The target is an ImmA/IrrE family metallo-endopeptidase from Bacteria, possibly one domain of a longer protein; some members of this family regulate genes by cleaving repressor proteins. The site considered here combines several strands with the loops beside them. One side is strongly aromatic, with F37, W53, Y54 and Y59 near the aliphatic I50 and the positively charged K41. A loop from L43 to L47 borders it. Beyond lie S88, N89 and H90, then F91, F92 and K94, and finally a stretch around Q96, Q100, M104 and E105. A binder therefore meets greasy surface, positive charge and exposed polar backbone close together.

Target sequence: MLYERLESLEKSTDFGLNKRPLGYGDFKRICKKYQIFVQEKPLLSELKGIFTWYGENPYICISSRLPERERTFIAFCELGHFFLHDRSNHFFTKMQDKWQLGEMEYHTRVFAQLAIVPTPDLIEIFNKRREARKPMNFRYLSELTELYHTTFQIMDSRLRIFYDYIFTRPDVLGHKESLLA

The binder is a 63-residue minibinder. Its N-terminal loop, its first helix, the loop before its third helix and the third helix itself all face the target.

Starting binder: MSLNDYLSDEEANEFVEEVQKLIADGKEEEAIELLRKMVPQFSEDEIKVIFDVLKDAVKKFDN

Predicted complex (target, then binder):
């Protein structure tokens, strides 16, 4: 299962996956550590990133045309291919279609969302909001978006994954009745 | 978009390896034609950009 793989990856690596918010600088640091060659090029509007291998040399190209926050997300998606998908990896990431999302692309989106917005952060935020009886509304979602230097779409998707997670594992909140609010 | 959305993992590997081999052999028109054939959902401009990226990778790692 994807989440079991991601938990294993959190434990087996030391770059902070799902432990602290990661940014584009962290992406470059991780790539340097794992000898992943990274290039930024002005790709066309529909083509956002490329992950490929030349022999045993992993290679990532990120579109320099992307807004900073989307660029960070795409960068962690391409990095997700390196960690989650073995040797069969040639990916040309385009503007996202939800109708035919492949399993591997879904995996890297979850990976990237965990890198940018960690579960422990969301647990703390959720508990504080619930204790204060404050709703998780659009205005607060916009605040989270700015706090994590991401986009509204990415933050919204991250929260949906988080809600699914706490629904199946309510003990991680420490207060079971807070799931009922 | 992943090639694996349209091809098996084995097919995607074979495709990209062949394109890269054609580039390394200096057969650039053949590499572009193969890209055009295998990913017809991409525009001519997108194919050219993908080709340039793959060529840069070959150049980086072949010297």
């Amino acid at each position: 299962m994807l989440y079991e793989r991601l938990e294993s990856l959190e434990k087996s690596t030391d770059f902070g996956l799902n432990k602290r918010p990661l940014g584009y600088g962290d992406f470059k640091r991780i790539c340097k550590k794992y000898q992943i060659f990274v290039q930024e090029k002005p790709l066309l509007s529909e083509l956002k990133g490329i992950f490929t291998w030349y022999g045993e040399n992993p290679y990532i190209c990120i579109s320099s045309r992307l807004p900073e926050r989307e660029r960070t997300f795409i960068a962690f998606c391409e990095l997700g291919h390196f960690f989650l998908h073995d040797r069969s990896n040639h990916f040309f990431t385009k503007m996202q279609d939800k109708w035919q999302l492949g399993e591997m692309e879904y995996h890297t989106r979850v990976f990237a969302q965990l890198a940018i917005v960690p579960t422990p952060d969301l647990i703390e935020i959720f508990n504080k909001r619930r204790e204060a009886r404050k709703p998780m509304n659009f205005r607060y979602l916009s605040e989270l978006t700015e706090l994590y230097h991401t986009t509204f779409q990415i933050m919204d998707s991250r929260l949906r994954i988080f809600y699914d997670y706490i629904f199946t594992r309510p003990d991680v909140l420490g207060h079971k009745e807070s799931l009922l609010a | 978009m992943s090639l694996n959305d349209y091809l098996s993992d084995e097919e995607a590997n074979e495709f990209v390896e062949e394109v890269q081999k054609l580039i390394a052999d200096g057969k650039e028109e053949e590499a572009i034609e193969l890209l055009r054939k295998m990913v017809p959902q991409f525009s001519e401009d997108e194919i050219k950009v993908i080709f340039d990226v793959l060529k840069d990778a070959v150049k980086k790692f072949d010297n």

Every structure and every outcome below is computed by a model, not measured. Each step applies one or two substitutions to the reference, meaning the best design so far, and a variant becomes the new reference only if it is predicted to bind better. D56->I means that aspartate 56 becomes isoleucine.

The first step is D56->I, on the binder's third helix. In the starting design, D56 forms a salt bridge with the target's K41. Applied to the reference, D56->I is predicted to disfavor binding, so D56 stays. The isoleucine still rests against K41, but contacts by the binder's L3 with F92 and N13 with H90 disappear. The likely reason is charge: an aliphatic side chain cannot pair with a lysine's positive charge.

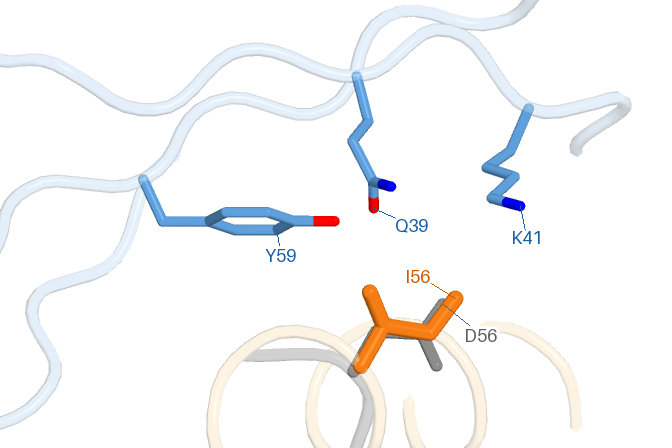
The D56->I substitution, with the old side chain in gray, the new one in orange and target residues Q39, K41 and Y59 in blue. Here and below, any dashes link polar atoms that lie close in one sampled model; the text follows the consensus of the predictions, so the two can differ.

The next step joins two substitutions, D5->T + Q20->N. D5, in the N-terminal loop, has only marginal contact with the target's G102. Q20, on the first helix, hydrogen-bonds to the backbone of W53 and lies against Y54. With D5->T + Q20->N, the binder's predicted hold on the target is essentially unchanged, and the reference stands. N20 keeps both of Q20's contacts, while T5 has no lasting one. The binder also shifts in its modelled position: N13 gains hydrogen bonds to N89 and F15 reaches F92, while M1, S2 and L3 lose their contacts with F91 and F92. These gains and losses may roughly cancel.

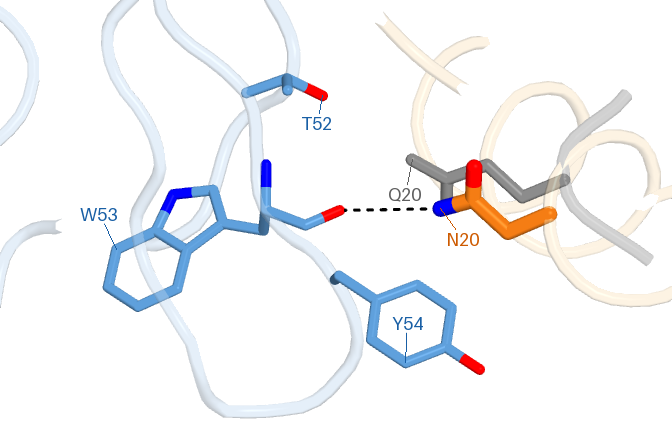
The Q20->N substitution beside target residues T52, W53 and Y54.

D62->Q comes next, near the end of the third helix, where D62 hydrogen-bonds to the target's Y54 and lies against it. The D62->Q variant shows about the same predicted binding, so D62 remains. Q62 makes only slight contact with Y54. The loss of that hydrogen bond without a clear penalty suggests that it contributes little to the predicted binding.

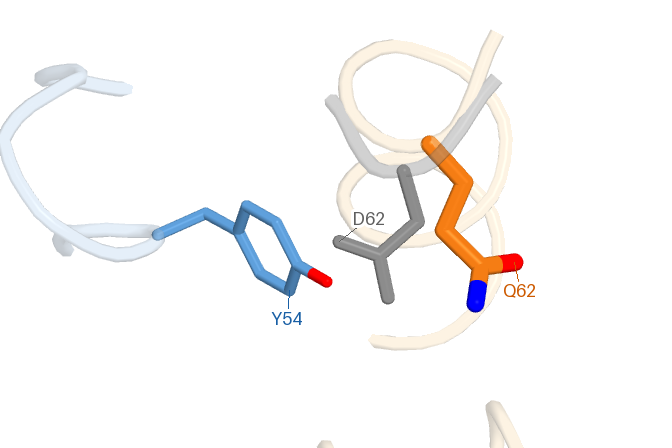
The D62->Q substitution beside target residue Y54.

Position 20 returns alone with Q20->M, replacing a polar side chain that contacts both the W53 backbone and Y54 with a nonpolar one. Following Q20->M, the complex with the target is expected to be about equally stable, and Q20 is retained. M20 still covers Y54 but loses the hydrogen bond to W53. Elsewhere, N13 trades its contacts with S88 and H90 for one with N89, and F42 moves off F92. Contact with the aromatic ring may compensate for the missing polar contact.

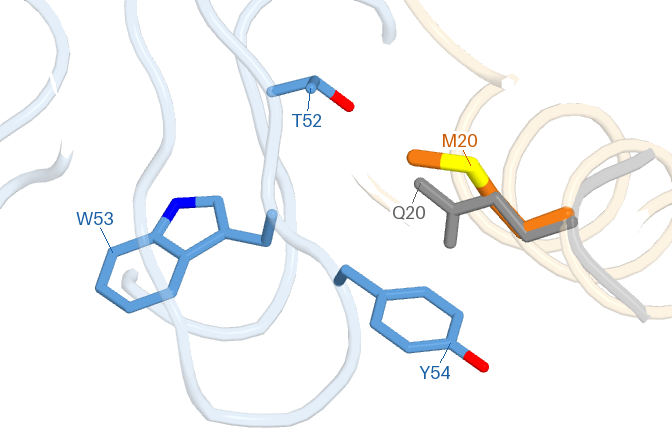
The Q20->M substitution beside target residues T52, W53 and Y54.

The following step pairs N4->L + E46->D. N4, in the N-terminal loop, only grazes the target's S88 and H90. E46, on the third helix, touches L44 and forms a salt bridge with K94. The N4->L + E46->D variant's predicted affinity for the target decreases, so neither substitution is kept. L4 does reach F91, but D46 contacts L47 instead and loses the salt bridge. M1, S2 and L3 also lose their contacts with F91 and F92. Aspartate has a shorter side chain than glutamate, which may explain the lost salt bridge, but the pair does not show which substitution does the harm.

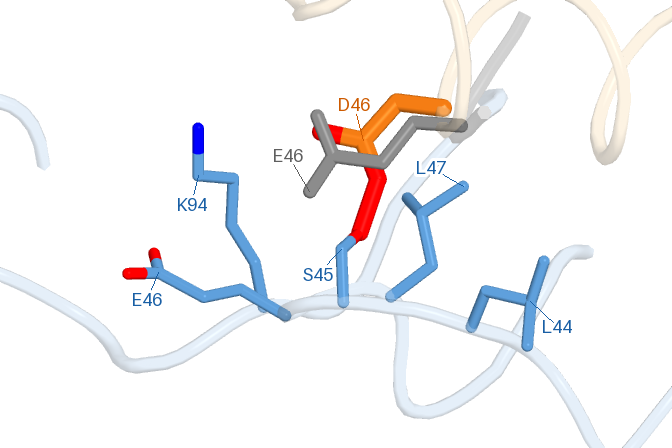
The E46->D substitution beside target residues L44, S45, E46, L47 and K94.

Position 4 is then changed alone, with N4->Y replacing the asparagine that only grazes S88 and H90. Applied to the reference, N4->Y is predicted to favor binding, and it is carried forward. Y4 now touches N89, F91 and M104, and hydrogen-bonds to N89 and to the backbone of H90. N13 gains hydrogen bonds to S88 and N89, and Q20 gains one to T52, although M1 and L3 lose contacts with F92. Tyrosine probably suits this mixed patch because it joins an aromatic ring to a polar hydroxyl.

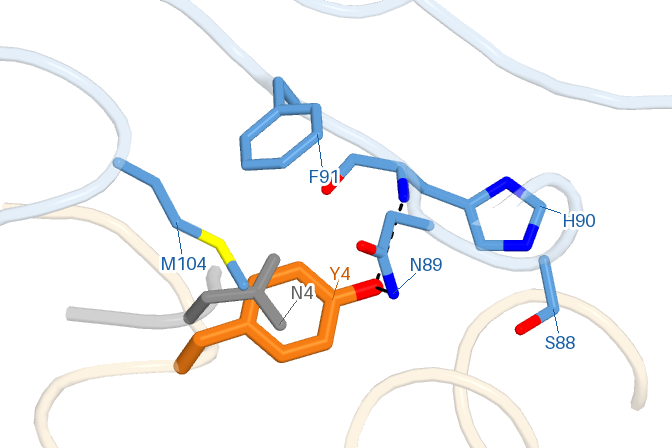
The N4->Y substitution beside target residues S88, N89, H90, F91 and M104.

From this new reference, the next step is Q20->Y + I50->L. Q20 now hydrogen-bonds to T52 and to the backbone of W53, and touches Y54. The binder's I50, on the third helix, lies against the target's L47, I50 and F92. With Q20->Y + I50->L, the binder's predicted hold on the target loosens, and both original residues stay. Y20 keeps T52 and Y54 but loses the W53 backbone, while L50 gives up L47 and F92 for F91. Y4 also loses its hydrogen bonds to N89 and H90 and its contact with F91. That loss may matter most, but the two substitutions cannot be judged separately.

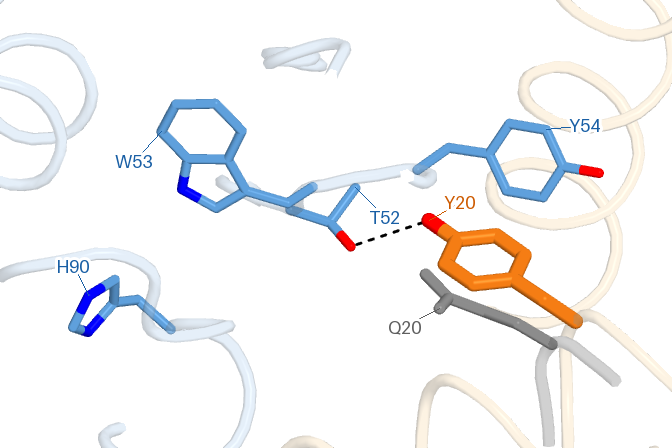
The Q20->Y substitution beside target residues T52, W53, Y54 and H90.

The next pair, Y4->E + D5->Y, falls entirely in the N-terminal loop. Y4 holds N89, F91, M104 and the H90 backbone, while D5 has only its marginal contact with G102. The Y4->E + D5->Y variant shows much poorer predicted binding, so the reference is unchanged. Neither new side chain keeps a lasting contact, and the whole binder shifts. A charged glutamate lacks the aromatic surface that tyrosine offers to F91 and M104, a plausible cause, though the change at D5 may contribute.

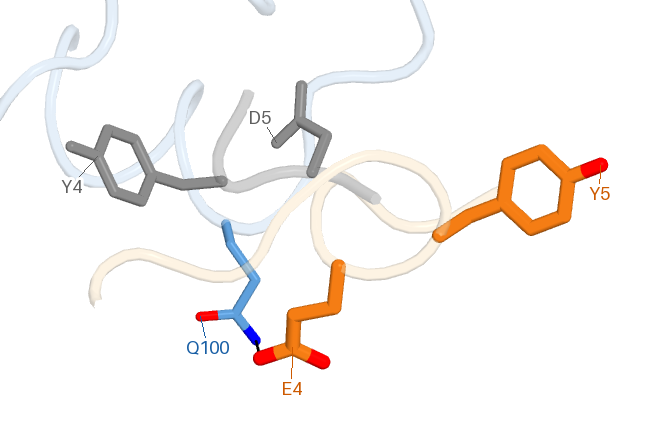
The Y4->E and D5->Y substitutions near target residue Q100, with the old binder laid onto the new pose.

Attention moves to the third helix with V49->D. V49 lies against three leucines of the target loop, L43, L44 and L47. Following V49->D, the complex with the target is expected to be far more stable, and D49 joins the reference. D49 keeps L43 and hydrogen-bonds to S45 and to the backbone of L44 and S45. D45 and E46 also come to touch S45, and L3 regains F92, while V39, Q41 and I50 each lose a contact. Despite its leucines, this loop exposes polar groups that an acidic side chain can engage and valine cannot, which probably accounts for much of the gain.

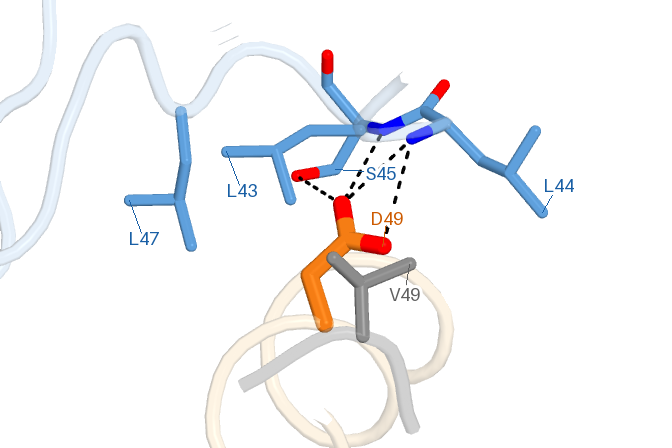
The V49->D substitution beside target residues L43, L44, S45 and L47.

The next step, Y4->L + E46->D, acts on the improved reference. Y4 still makes its contacts with N89, H90, F91 and M104, and E46 now touches S45, L47 and K94 while holding its salt bridge with K94. The Y4->L + E46->D variant's predicted affinity for the target decreases, so Y4 and E46 remain. This time D46 keeps the salt bridge and adds a hydrogen bond to S45, whereas L4 has no lasting contact. The loss of tyrosine's ring and hydroxyl is thus the likelier cause, though the pairing leaves some doubt.

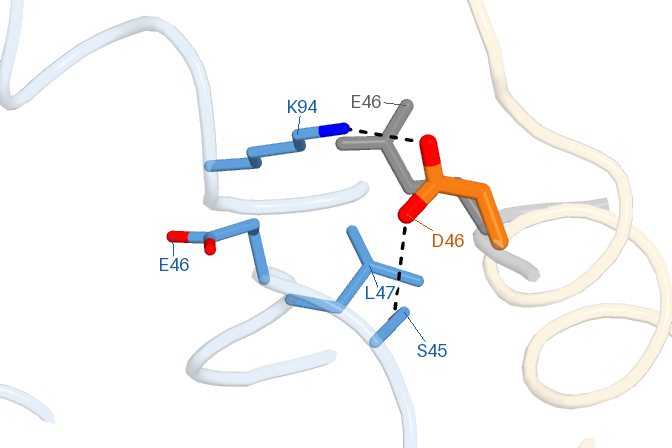
The E46->D substitution beside target residues S45, E46, L47 and K94.

Two loop positions change together in L3->I + F42->Y. L3 lies against F92, and F42, just before the third helix, touches F92 and K94. Applied to the reference, L3->I + F42->Y is predicted to favor binding, and both substitutions are carried forward. I3 makes the same contact as L3. Y42 keeps F92 and K94, adds L47 and hydrogen-bonds to the F92 backbone. M1 and S2 also gain contacts with Q100 and E105. The hydroxyl that tyrosine adds to phenylalanine's ring could explain the new hydrogen bond, but I3 may share in the benefit.

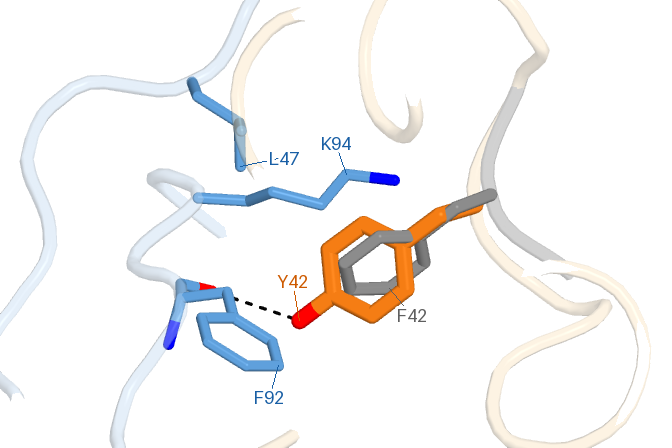
The F42->Y substitution beside target residues L47, F92 and K94.

M1->G then tests the very start of the chain. M1's side chain touches Q96 and Q100, while its backbone hydrogen-bonds to Q96, Q100 and E105. With M1->G, the binder's predicted hold on the target is about the same, and M1 stays. Glycine loses the side-chain contacts but keeps every backbone hydrogen bond, so the backbone probably does most of the work here.

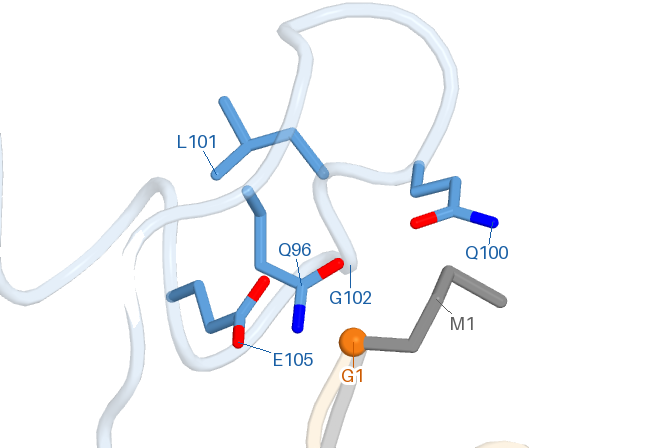
The M1->G substitution beside target residues Q96, Q100, L101, G102 and E105.

D5->L changes the neighboring loop residue, whose only contact is a faint one with G102. The D5->L variant shows poorer predicted binding, so D5 is kept. L5 touches G102 just as faintly, so its own contacts do not explain the result. The losses lie next door: M1 and S2 no longer hydrogen-bond to E105, and S2 leaves F91. The substitution may disturb how this loop sits.

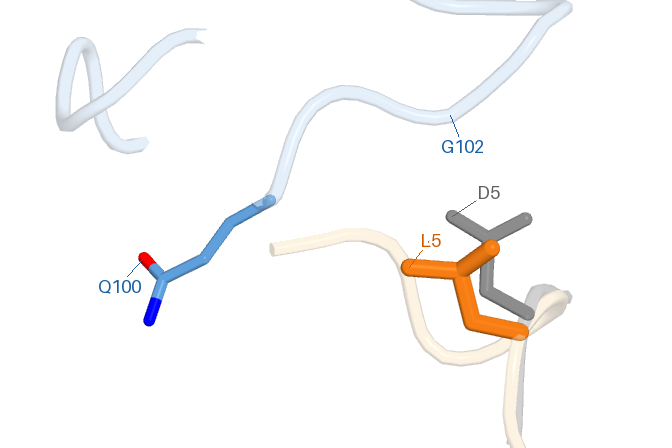
The D5->L substitution beside target residues Q100 and G102.

The following step is A24->Q + Y42->L. A24, on the first helix, lightly touches Y54, while Y42 contacts L47, F92 and K94 and hydrogen-bonds to the F92 backbone. Following A24->Q + Y42->L, the complex with the target is expected to be less stable, and the reference stands. Q24 gains a hydrogen bond to Y54, but L42 has no lasting contact, and M1 and S2 lose theirs with Q100 and E105. Leucine has neither an aromatic ring nor a hydroxyl, so the change at 42 is the likelier source of harm, though not an isolated one.

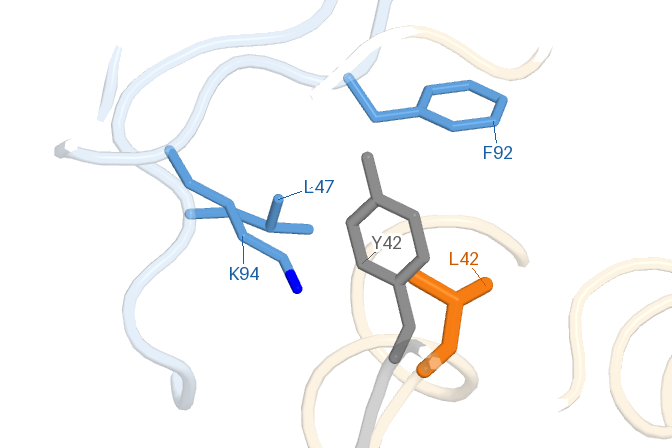
The Y42->L substitution beside target residues L47, F92 and K94.

I50->L + L54->S alters two nonpolar residues of the third helix. The binder's I50 lies against L47 and F92, and L54 against T52. The I50->L + L54->S variant's predicted affinity for the target decreases greatly, so both residues stay. L50 still finds nonpolar neighbors in L47, I50 and F91, but S54 has no lasting contact, and M1 and S2 lose some of theirs. Serine is smaller and more polar than leucine, which may leave this part of the interface poorly filled; the share due to each substitution is unknown.

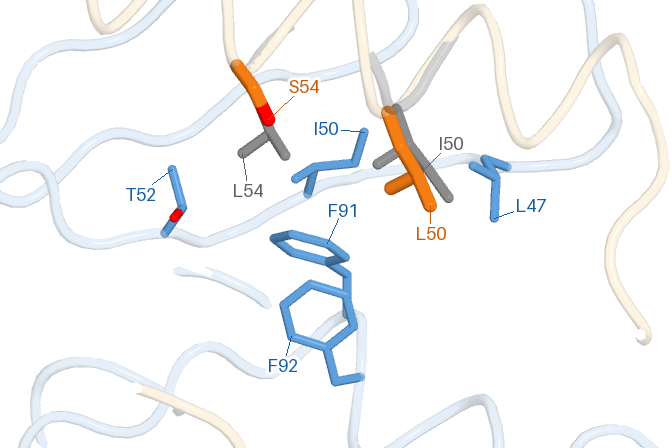
The I50->L and L54->S substitutions beside target residues L47, I50, T52, F91 and F92.

The best design overall is therefore the reference carrying N4->Y, V49->D, L3->I and F42->Y, and it is predicted to bind far better than the starting binder.

Final binder: MSIYDYLSDEEANEFVEEVQKLIADGKEEEAIELLRKMVPQYSEDEIKDIFDVLKDAVKKFDN

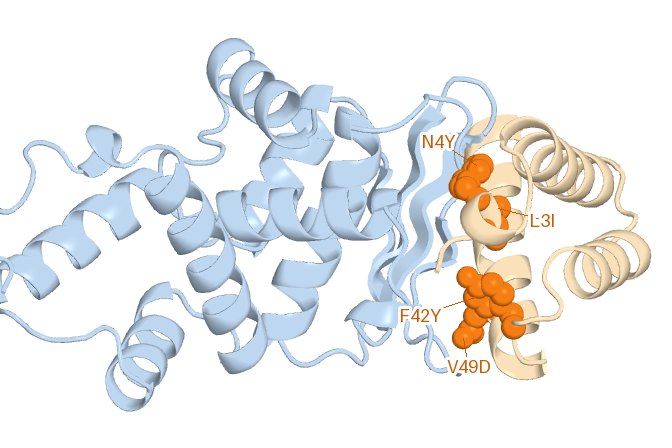
The whole final complex, with the target in pale blue, the binder in pale orange and the side chains that differ from the start shown as orange spheres.

Taken together, the predictions favor a binder that combines aromatic rings with well-placed polar groups. Position 4 wants tyrosine, which reaches N89, H90, F91 and M104; leucine and glutamate there appear only in weaker variants, always alongside another substitution. Position 42 also seems to want tyrosine, for F92 and K94, although its gain came together with L3->I. Position 49 wants an acid facing the L43 to S45 loop, the clearest large gain from a single substitution. Position 56 wants its negative charge opposite K41.

Other lessons are less certain. Glutamate at 46 pairs with K94, but aspartate was tried only together with leucine at 4. Isoleucine at 50 and leucine at 54 look worth keeping, though neither was tested alone. Position 5 is best left as aspartate: leucine there weakens predicted binding even though the residue hardly meets the target. Positions 1 and 62 tolerate change, as does position 20 with asparagine or methionine, so they offer little to gain from the substitutions tried. The main things to avoid are giving up charge opposite K41, replacing the tyrosines with plain aliphatic residues, and disturbing the N-terminal loop, whose contacts with F91, Q100 and E105 are often lost in the weaker variants.